# Point mutations in a minibinder against a Bacillota DNA alkylation repair protein

The target is a DNA alkylation repair protein from Bacillota.

Target sequence: MVFPEEGAEASSVEEAEASSEEGAKASPEEGAVASSGKEMASPRKETMEEVLLQGMIIGGCKVPVEEKLQLAAAFIPKIDCWPVCDNFCGELKIADTDQERVWEFIQPYLKSDQEYGLRFGVVMLLHYLNPGYADLAFAHFDRIRHEGYYVKMAVAWVLSMYYVNLPELTMEYLKKNELDDFTYNKALQKIIESLRVDQETKARIKTMKRNKKSFLS

Starting binder sequence: GEPTLEELFEEVKEEAKKIDDPQLEAYIPYLGSRLAAILASGNKILEELLRKMLKAMIKILKTY

A model of the two together, with the target as the first chain:
Amino acid sequence: MVFPEEGAEASSVEEAEASSEEGAKASPEEGAVASSGKEMASPRKETMEEVLLQGMIIGGCKVPVEEKLQLAAAFIPKIDCWPVCDNFCGELKIADTDQERVWEFIQPYLKSDQEYGLRFGVVMLLHYLNPGYADLAFAHFDRIRHEGYYVKMAVAWVLSMYYVNLPELTMEYLKKNELDDFTYNKALQKIIESLRVDQETKARIKTMKRNKKSFLS
Amino acid sequence: GEPTLEELFEEVKEEAKKIDDPQLEAYIPYLGSRLAAILASGNKILEELLRKMLKAMIKILKTY
């Protein structure tokens, strides 16, 4: 299991008047635009610290699955970096107990054109490292065409985890995938770098890399 | 015993150096600021949530 066991549920979590410092790092394409003299009708931009706390609370709260998924849907658009994204995915342990419902929930994210919406969908596949979902996950990897670096890295990472946990099924996919060369080679590199893969297997994986030139030059 | 929040945060920083990623580097100071604020508050519920998050993050970074 990639994500740790969840301990306490935060049924009595109190929003500790978390003061925000500057450093709200909105995505550049959001146009981090200061309001023009009149105060915005909408709330101010939340800081990364406030976003981090919200994710922790949503993951820890004890509510019915549909309410937690509604909270998650409202939260995901606020994610603007991969550490917050991936940590939140790990906190959604309901994926382990309500597998089918959460599988349905992540499908629109797996089709998102937003970098961190798509990364969320991809990293959530780490809850599905089993034979029943593997071919469905691989089909998603073949369909994804997003150019975002952190999307490609997520696909590579998650695919490497499929190899570590399901080596035979994943090897079959690696032999006939439709991944771009960068994502494919990165997935192989993450397998080579894994502490859970033996040296004989690493040597075999190294021979499978796609090189445009015969010399890594 | 159980590692302190400070010890867990130090482990996060150690693992993050191995990855050398600009988003992760930018994230570390905000995580440190959150740790400091939670410790100053004395709120045990928030401390336990942060502990779970730091342990999860360490595991993510080690498999990344």

All structures and binding outcomes described here are predictions from modeled target–binder complexes, not measurements.

## Y64V

Y64V, at the binder's C-terminus, is predicted to impair binding severely. Tyr64 rests against the target's Trp82 and Trp157, whereas the valine variant cannot be placed reliably on the target. A short, branched side chain probably cannot cover the tryptophans as an aromatic ring does. The starting design remains the parent sequence.

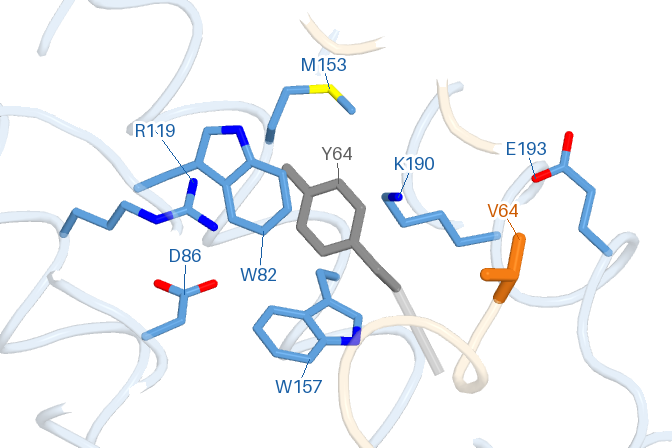
Y64V overlaid on the parent pose, with the old side chain in gray, the new one in orange and target residues, including Trp82 and Trp157, in blue. Here and below, any dashes link polar atoms that lie close in one sampled model; a bond that most other predictions lack is treated as absent in the text.

## I60Y

Computed binding goes down sharply with I60Y, in helix 3, and the mutation is dropped. Ile60 sits among the target's Phe3, Asp86 and Trp157, and with tyrosine there is no dependable model of the complex. The site likely suits a compact hydrophobic group and lacks room for a long, rigid ring.

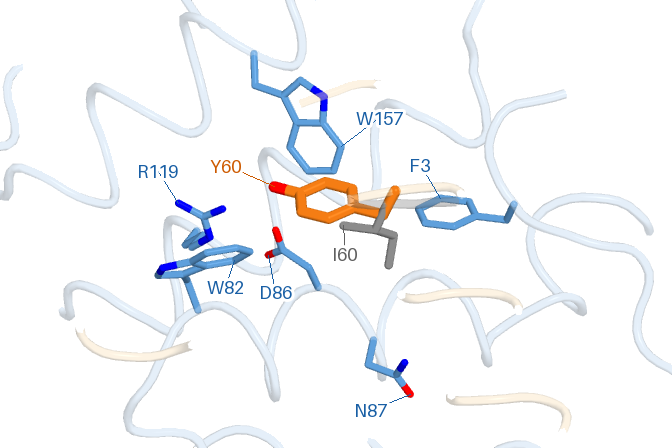
I60Y superimposed on the parent pose, near target Phe3, Asp86 and Trp157.

## K52S

K52S, in helix 3, is predicted to be beneficial. Lys52 only grazes the target's Glu6, Gly7 and Ala8, and Ser52 is in similarly marginal contact with target Glu91. Elsewhere, binder Leu49 trades target Val13 for Met56, binder Met57 gains contact with target Pro83, and binder Lys59 loses its hydrogen bond to the backbone of target Met1. The smaller residue may let the helix's hydrophobic face settle more favorably. K52S joins the parent sequence.

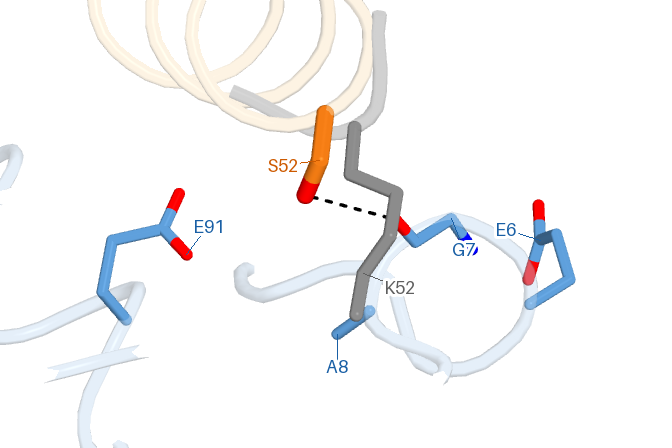
K52S with target Glu6, Gly7, Ala8 and Glu91.

## Y27W

Y27W, in helix 2, is predicted to be neutral and is not retained. Tyr27 lies on a nonpolar patch formed by the target's Leu52, Pro83 and Val84. Tryptophan keeps Leu52 and Pro83 but gives up Val84, so the larger ring appears to be accommodated without adding anything useful.

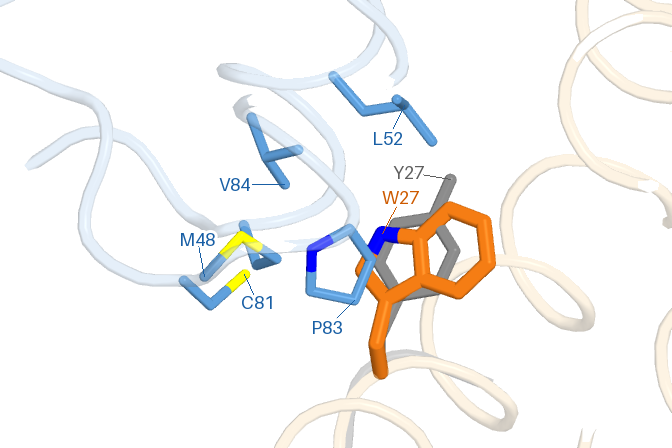
Y27W beside target Leu52, Pro83 and Val84.

## T63S

The T63S variant, altered at the end of helix 3, is expected to be a much weaker binder. In the parent sequence, Thr63 hydrogen-bonds to target Trp157 through both backbone and side chain. Serine retains a hydroxyl yet yields no well-defined complex, which suggests that threonine's methyl group or branched shape matters. Thr63 stays.

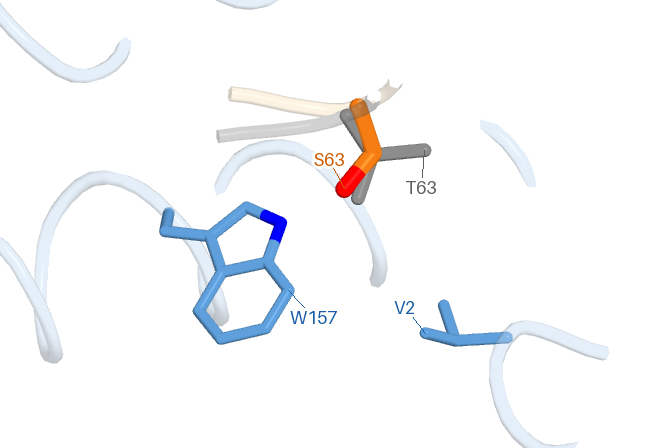
T63S laid onto the parent pose, with target Val2 and Trp157.

## Y27V

Predicted binding is essentially unchanged by Y27V. Of the target residues under the tyrosine, valine reaches only Pro83. The binder also shifts, separating its Met57 from target Pro83 and its Lys59 from target Pro4. These losses do not explain the neutral outcome, but together with Y27W the result suggests that position 27 accepts hydrophobic side chains of quite different sizes. The parent sequence keeps tyrosine.

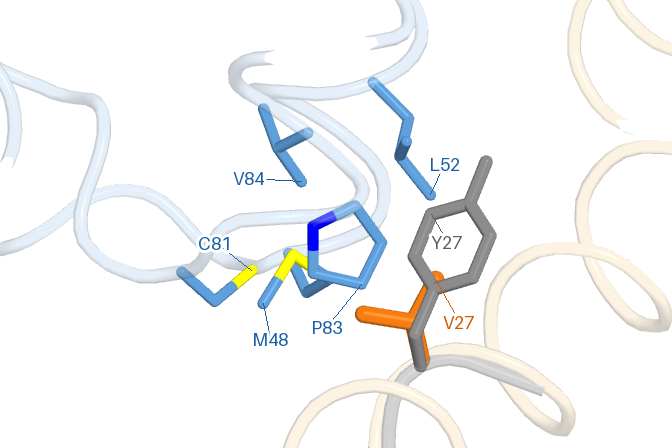
Y27V next to target Leu52, Pro83 and Val84.

## Y30A

Computed binding goes up with Y30A, in helix 2. Alanine preserves the contact that Tyr30 makes with target Met48. In addition, binder Tyr27 now reaches that methionine, binder Leu50 meets target Met56, and binder Thr63 meets target Met161. One interpretation is that the ring is surplus bulk, and that removing it lets other residues approach the target. Y30A is carried forward alongside K52S.

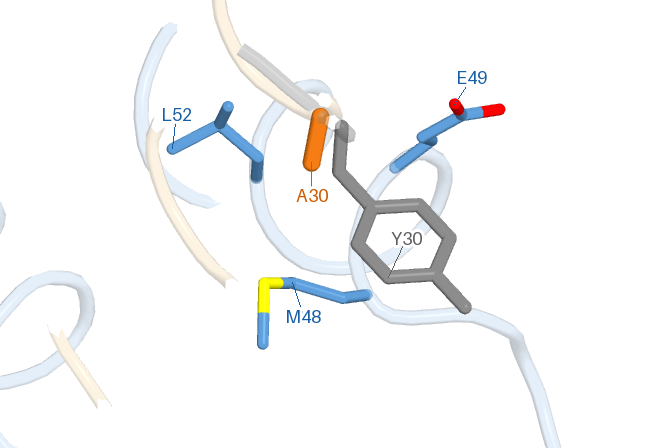
Y30A with target Met48, Glu49 and Leu52.

## A26S

A26S, in helix 2, leaves computed binding about where it is and is not adopted. Both alanine and serine merely brush target Met48, and the added hydroxyl finds no hydrogen-bond partner on the target. Binder Leu61 loses contact with target Trp82, at no evident cost.

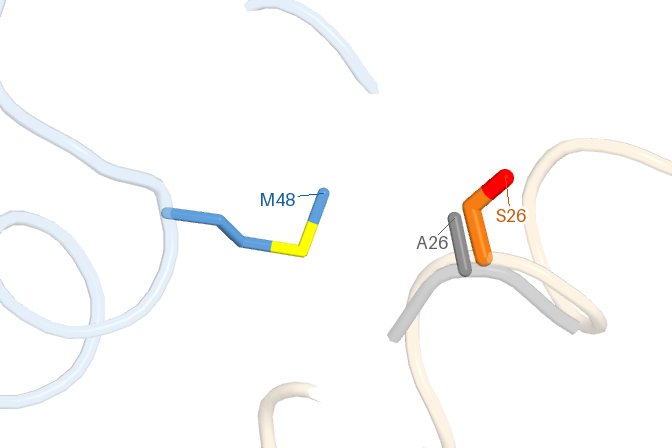
A26S alongside target Met48.

## T63M

T63M is predicted to be strongly deleterious. In the current parent sequence, Thr63 makes a backbone hydrogen bond to target Trp157 and leans against target Met161. The methionine variant has no trustworthy bound arrangement. Like serine, methionine lacks a branch at the β-carbon, and extra hydrophobic length apparently does not compensate. Threonine is retained.

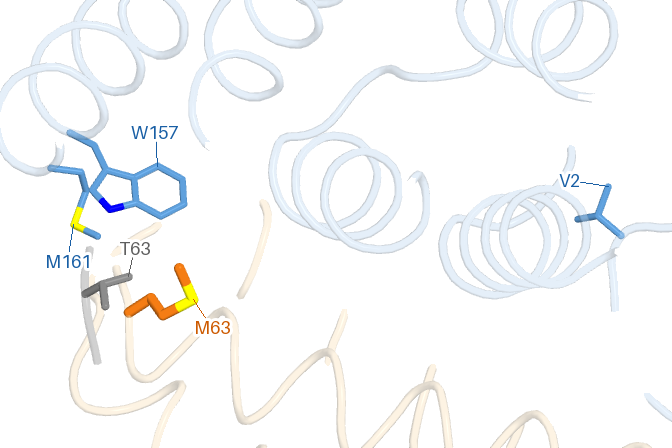
T63M near target Val2, Trp157 and Met161.

## L31F

Predicted binding is weaker with L31F, in helix 2, so Leu31 stays. Either side chain makes only glancing contact with target Leu52. However, binder Arg34 loses its hydrogen bond to the backbone of target Glu49, and binder Leu61 parts from target Trp82. The ring may disturb the seating of the helices while contributing no new packing against the target.

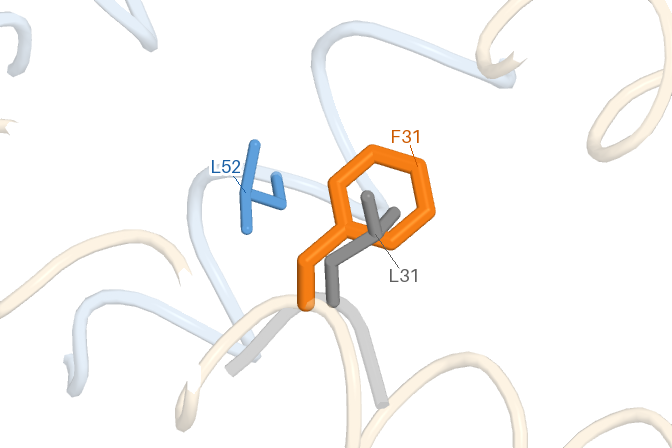
L31F beside target Leu52.

## D21T

D21T, in the loop before helix 2, is predicted to impair binding greatly and is set aside. Asp21 nestles against the target's Trp82 and Tyr150 and hydrogen-bonds to both, while the threonine variant cannot be positioned with any certainty. A carboxylate is well suited to accepting bonds from an indole NH and a phenolic hydroxyl at once, an arrangement that threonine probably cannot reproduce.

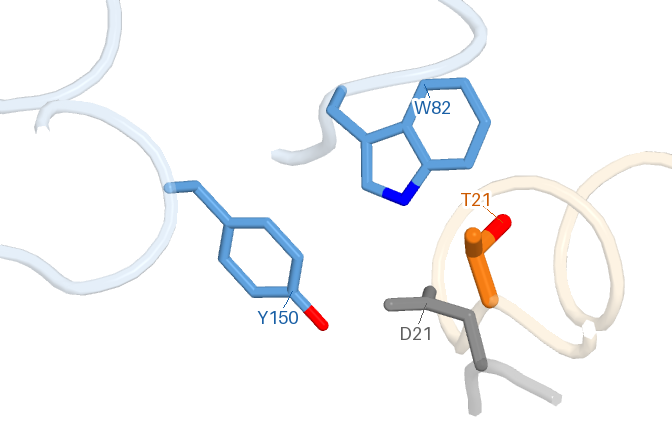
D21T overlaid on the parent pose, with target Trp82 and Tyr150.

## L24W

With L24W, early in helix 2, the design is expected to be a far weaker binder. Leu24 fits against the target's Trp82 and Pro83, and no reliable complex emerges once it is replaced. The indole is plausibly too large for the space beside these residues. The parent sequence is unchanged.

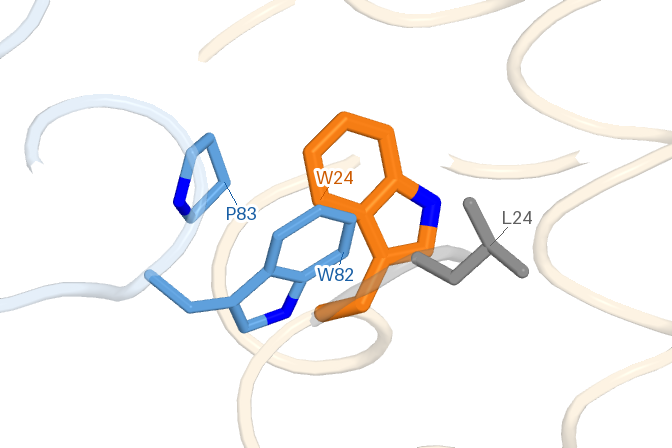
L24W with target Trp82 and Pro83.

## M57F

Computed binding falls steeply with M57F, in helix 3. Met57 contacts the target's Pro83 and Asn87, whereas phenylalanine contacts target Met48 and Pro83 in a displaced pose. Binder Tyr27 leaves the target's Leu52, Pro83 and Val84 and hydrogen-bonds to target Glu49 instead, and binder Ile19 comes against target Trp82. The rigid ring seems unable to fit where flexible methionine does, forcing a less favorable arrangement despite the new contacts. Met57 is kept.

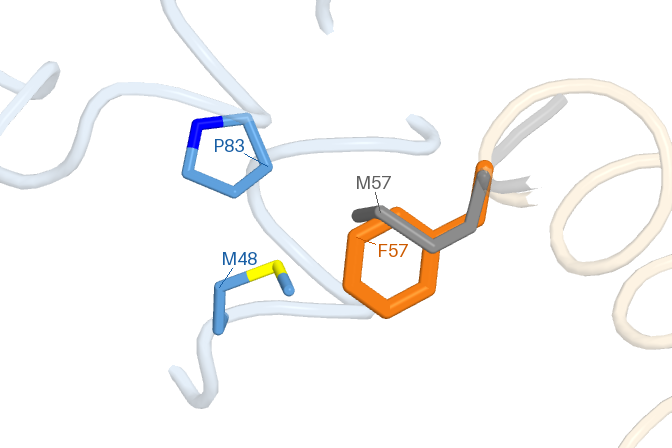
M57F with the parent binder laid onto the new pose, showing target Met48 and Pro83.

## L24A

L24A is predicted to be highly deleterious and is not carried forward. The variant lacks a credible bound model, and a methyl group is probably too short to replace leucine against the target's Trp82 and Pro83. Taken with L24W, this points to a site that tolerates neither much more nor much less volume.

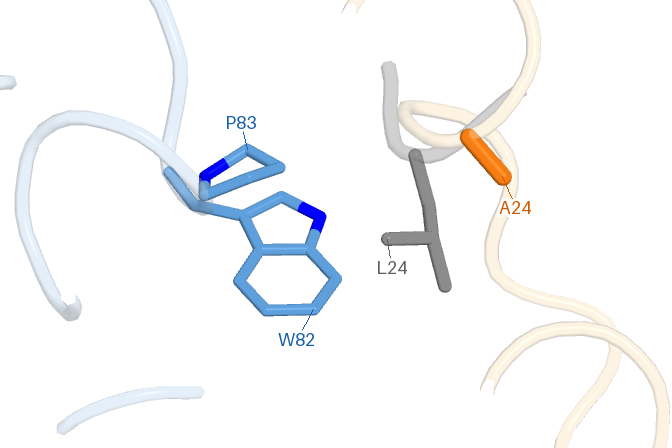
L24A superimposed on the parent pose, beside target Trp82 and Pro83.

## T63V

T63V is predicted to impair binding, though less than T63S or T63M. Valine rests against target Trp157, but threonine's backbone hydrogen bond to that residue and its contact with target Met161 are gone. Binder Ile60 also loses target Phe3. Across these substitutions, a reasonable inference is that β-branching preserves the pose and that threonine's hydroxyl adds a further benefit. Thr63 remains.

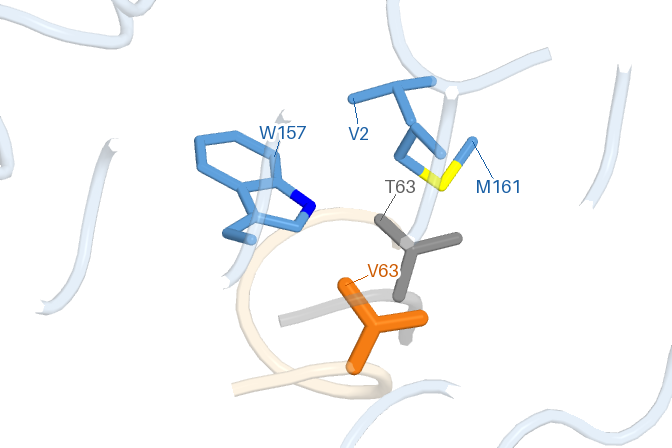
T63V with target Val2, Trp157 and Met161.

## L24F

Predicted binding is far weaker with L24F, and leucine is retained. As with tryptophan and alanine, the placement of the binder becomes uncertain. Hydrophobicity alone thus seems insufficient: the surface of target Trp82 and Pro83 appears to require leucine's size and shape, which a flat ring does not match.

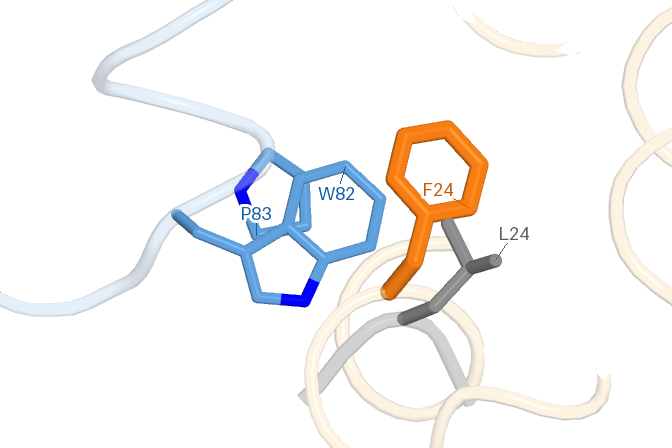
L24F laid onto the parent pose, near target Trp82 and Pro83.

## K59R

K59R, in helix 3, is predicted to have no appreciable effect on binding. Arginine keeps both the positive charge and lysine's contact with target Pro4, which may be why they are interchangeable. Binder Ala56 loses that proline and binder Thr63 loses target Met161, without apparent penalty. The parent sequence keeps Lys59.

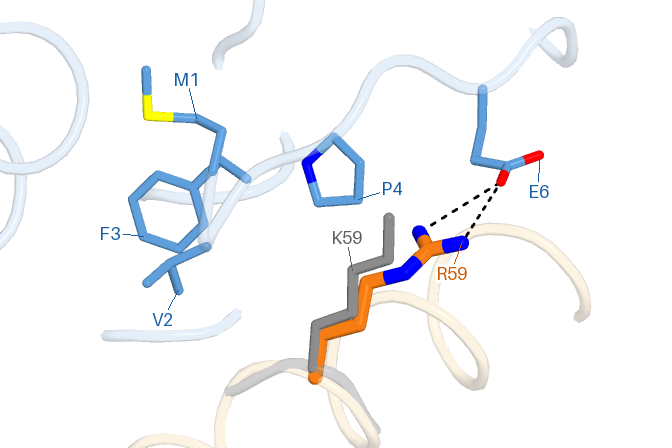
K59R with the target's N-terminal residues, including Val2 and Pro4.

## P29N

P29N, in helix 2, is predicted to improve binding and is adopted. Neither proline nor asparagine makes persistent contact with the target, so the effect is presumably indirect. Proline lacks the amide hydrogen needed for helical hydrogen bonding, and replacing it may relax the helix. Binder Ala26 now settles against target Met48, and binder Ser52 hydrogen-bonds to target Glu91. Meanwhile, the binder's Ala56, Leu61 and Thr63 lose contact with the target's Pro4, Trp82 and Met161, respectively.

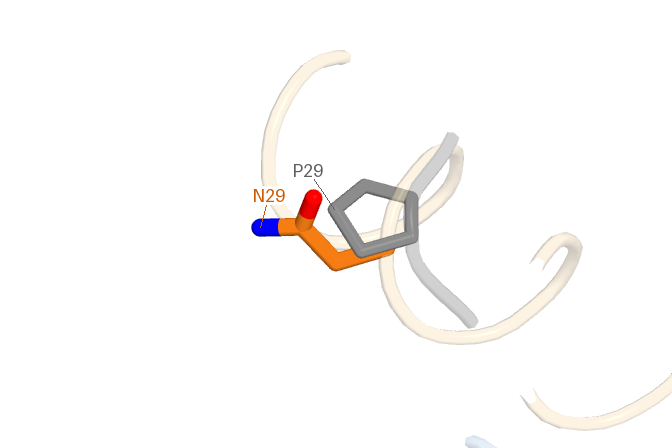
P29N, with no target residue near enough to be drawn.

## K52S, Y30A and P29N combined

The best design of the series carries K52S, Y30A and P29N. It is expected to be a much stronger binder than the starting design, and its interface is modeled with confidence.

Final binder sequence: GEPTLEELFEEVKEEAKKIDDPQLEAYINALGSRLAAILASGNKILEELLRSMLKAMIKILKTY

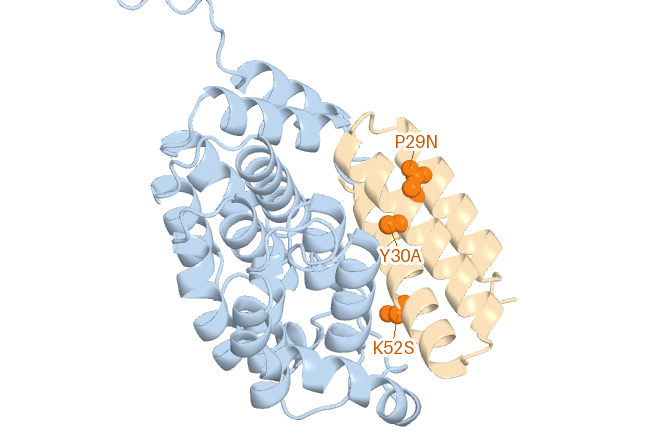
The final complex, with the target in pale blue, the binder in pale orange and the side chains that differ from the start as orange spheres.

## What the predictions favor

The predictions favor a binder that closely complements the target's Trp82, Pro83, Tyr150 and Trp157. Around the start of helix 2, this means a carboxylate at binder position 21 to hydrogen-bond with target Trp82 and Tyr150, and leucine at 24 against target Trp82 and Pro83. Toward the binder's C-terminus, it means flexible methionine at 57, compact isoleucine at 60, threonine at 63 beside target Trp157, and an aromatic ring at 64 spanning the target's Trp82 and Trp157. Every substitution tried at these positions lowers computed binding.

In the final model, binder Gln23 also hydrogen-bonds to target Tyr116 and the Trp82 backbone, binder Arg34 forms a salt bridge with target Glu49, and the binder's Leu49, Leu50 and Met53 gather around target Met56. These binder positions are not varied, so their importance is untested.

The predicted gains lie away from the tryptophans, with small residues at binder positions 30 and 52 and asparagine in place of the helical proline at 29. Positions 26, 27 and 59 tolerate the changes tried. The predictions disfavor aromatic rings in place of the aliphatic side chains at 24, 31, 57 and 60, truncation at 24 or 64, loss of the carboxylate at 21, and even conservative replacement of the binder's Thr63.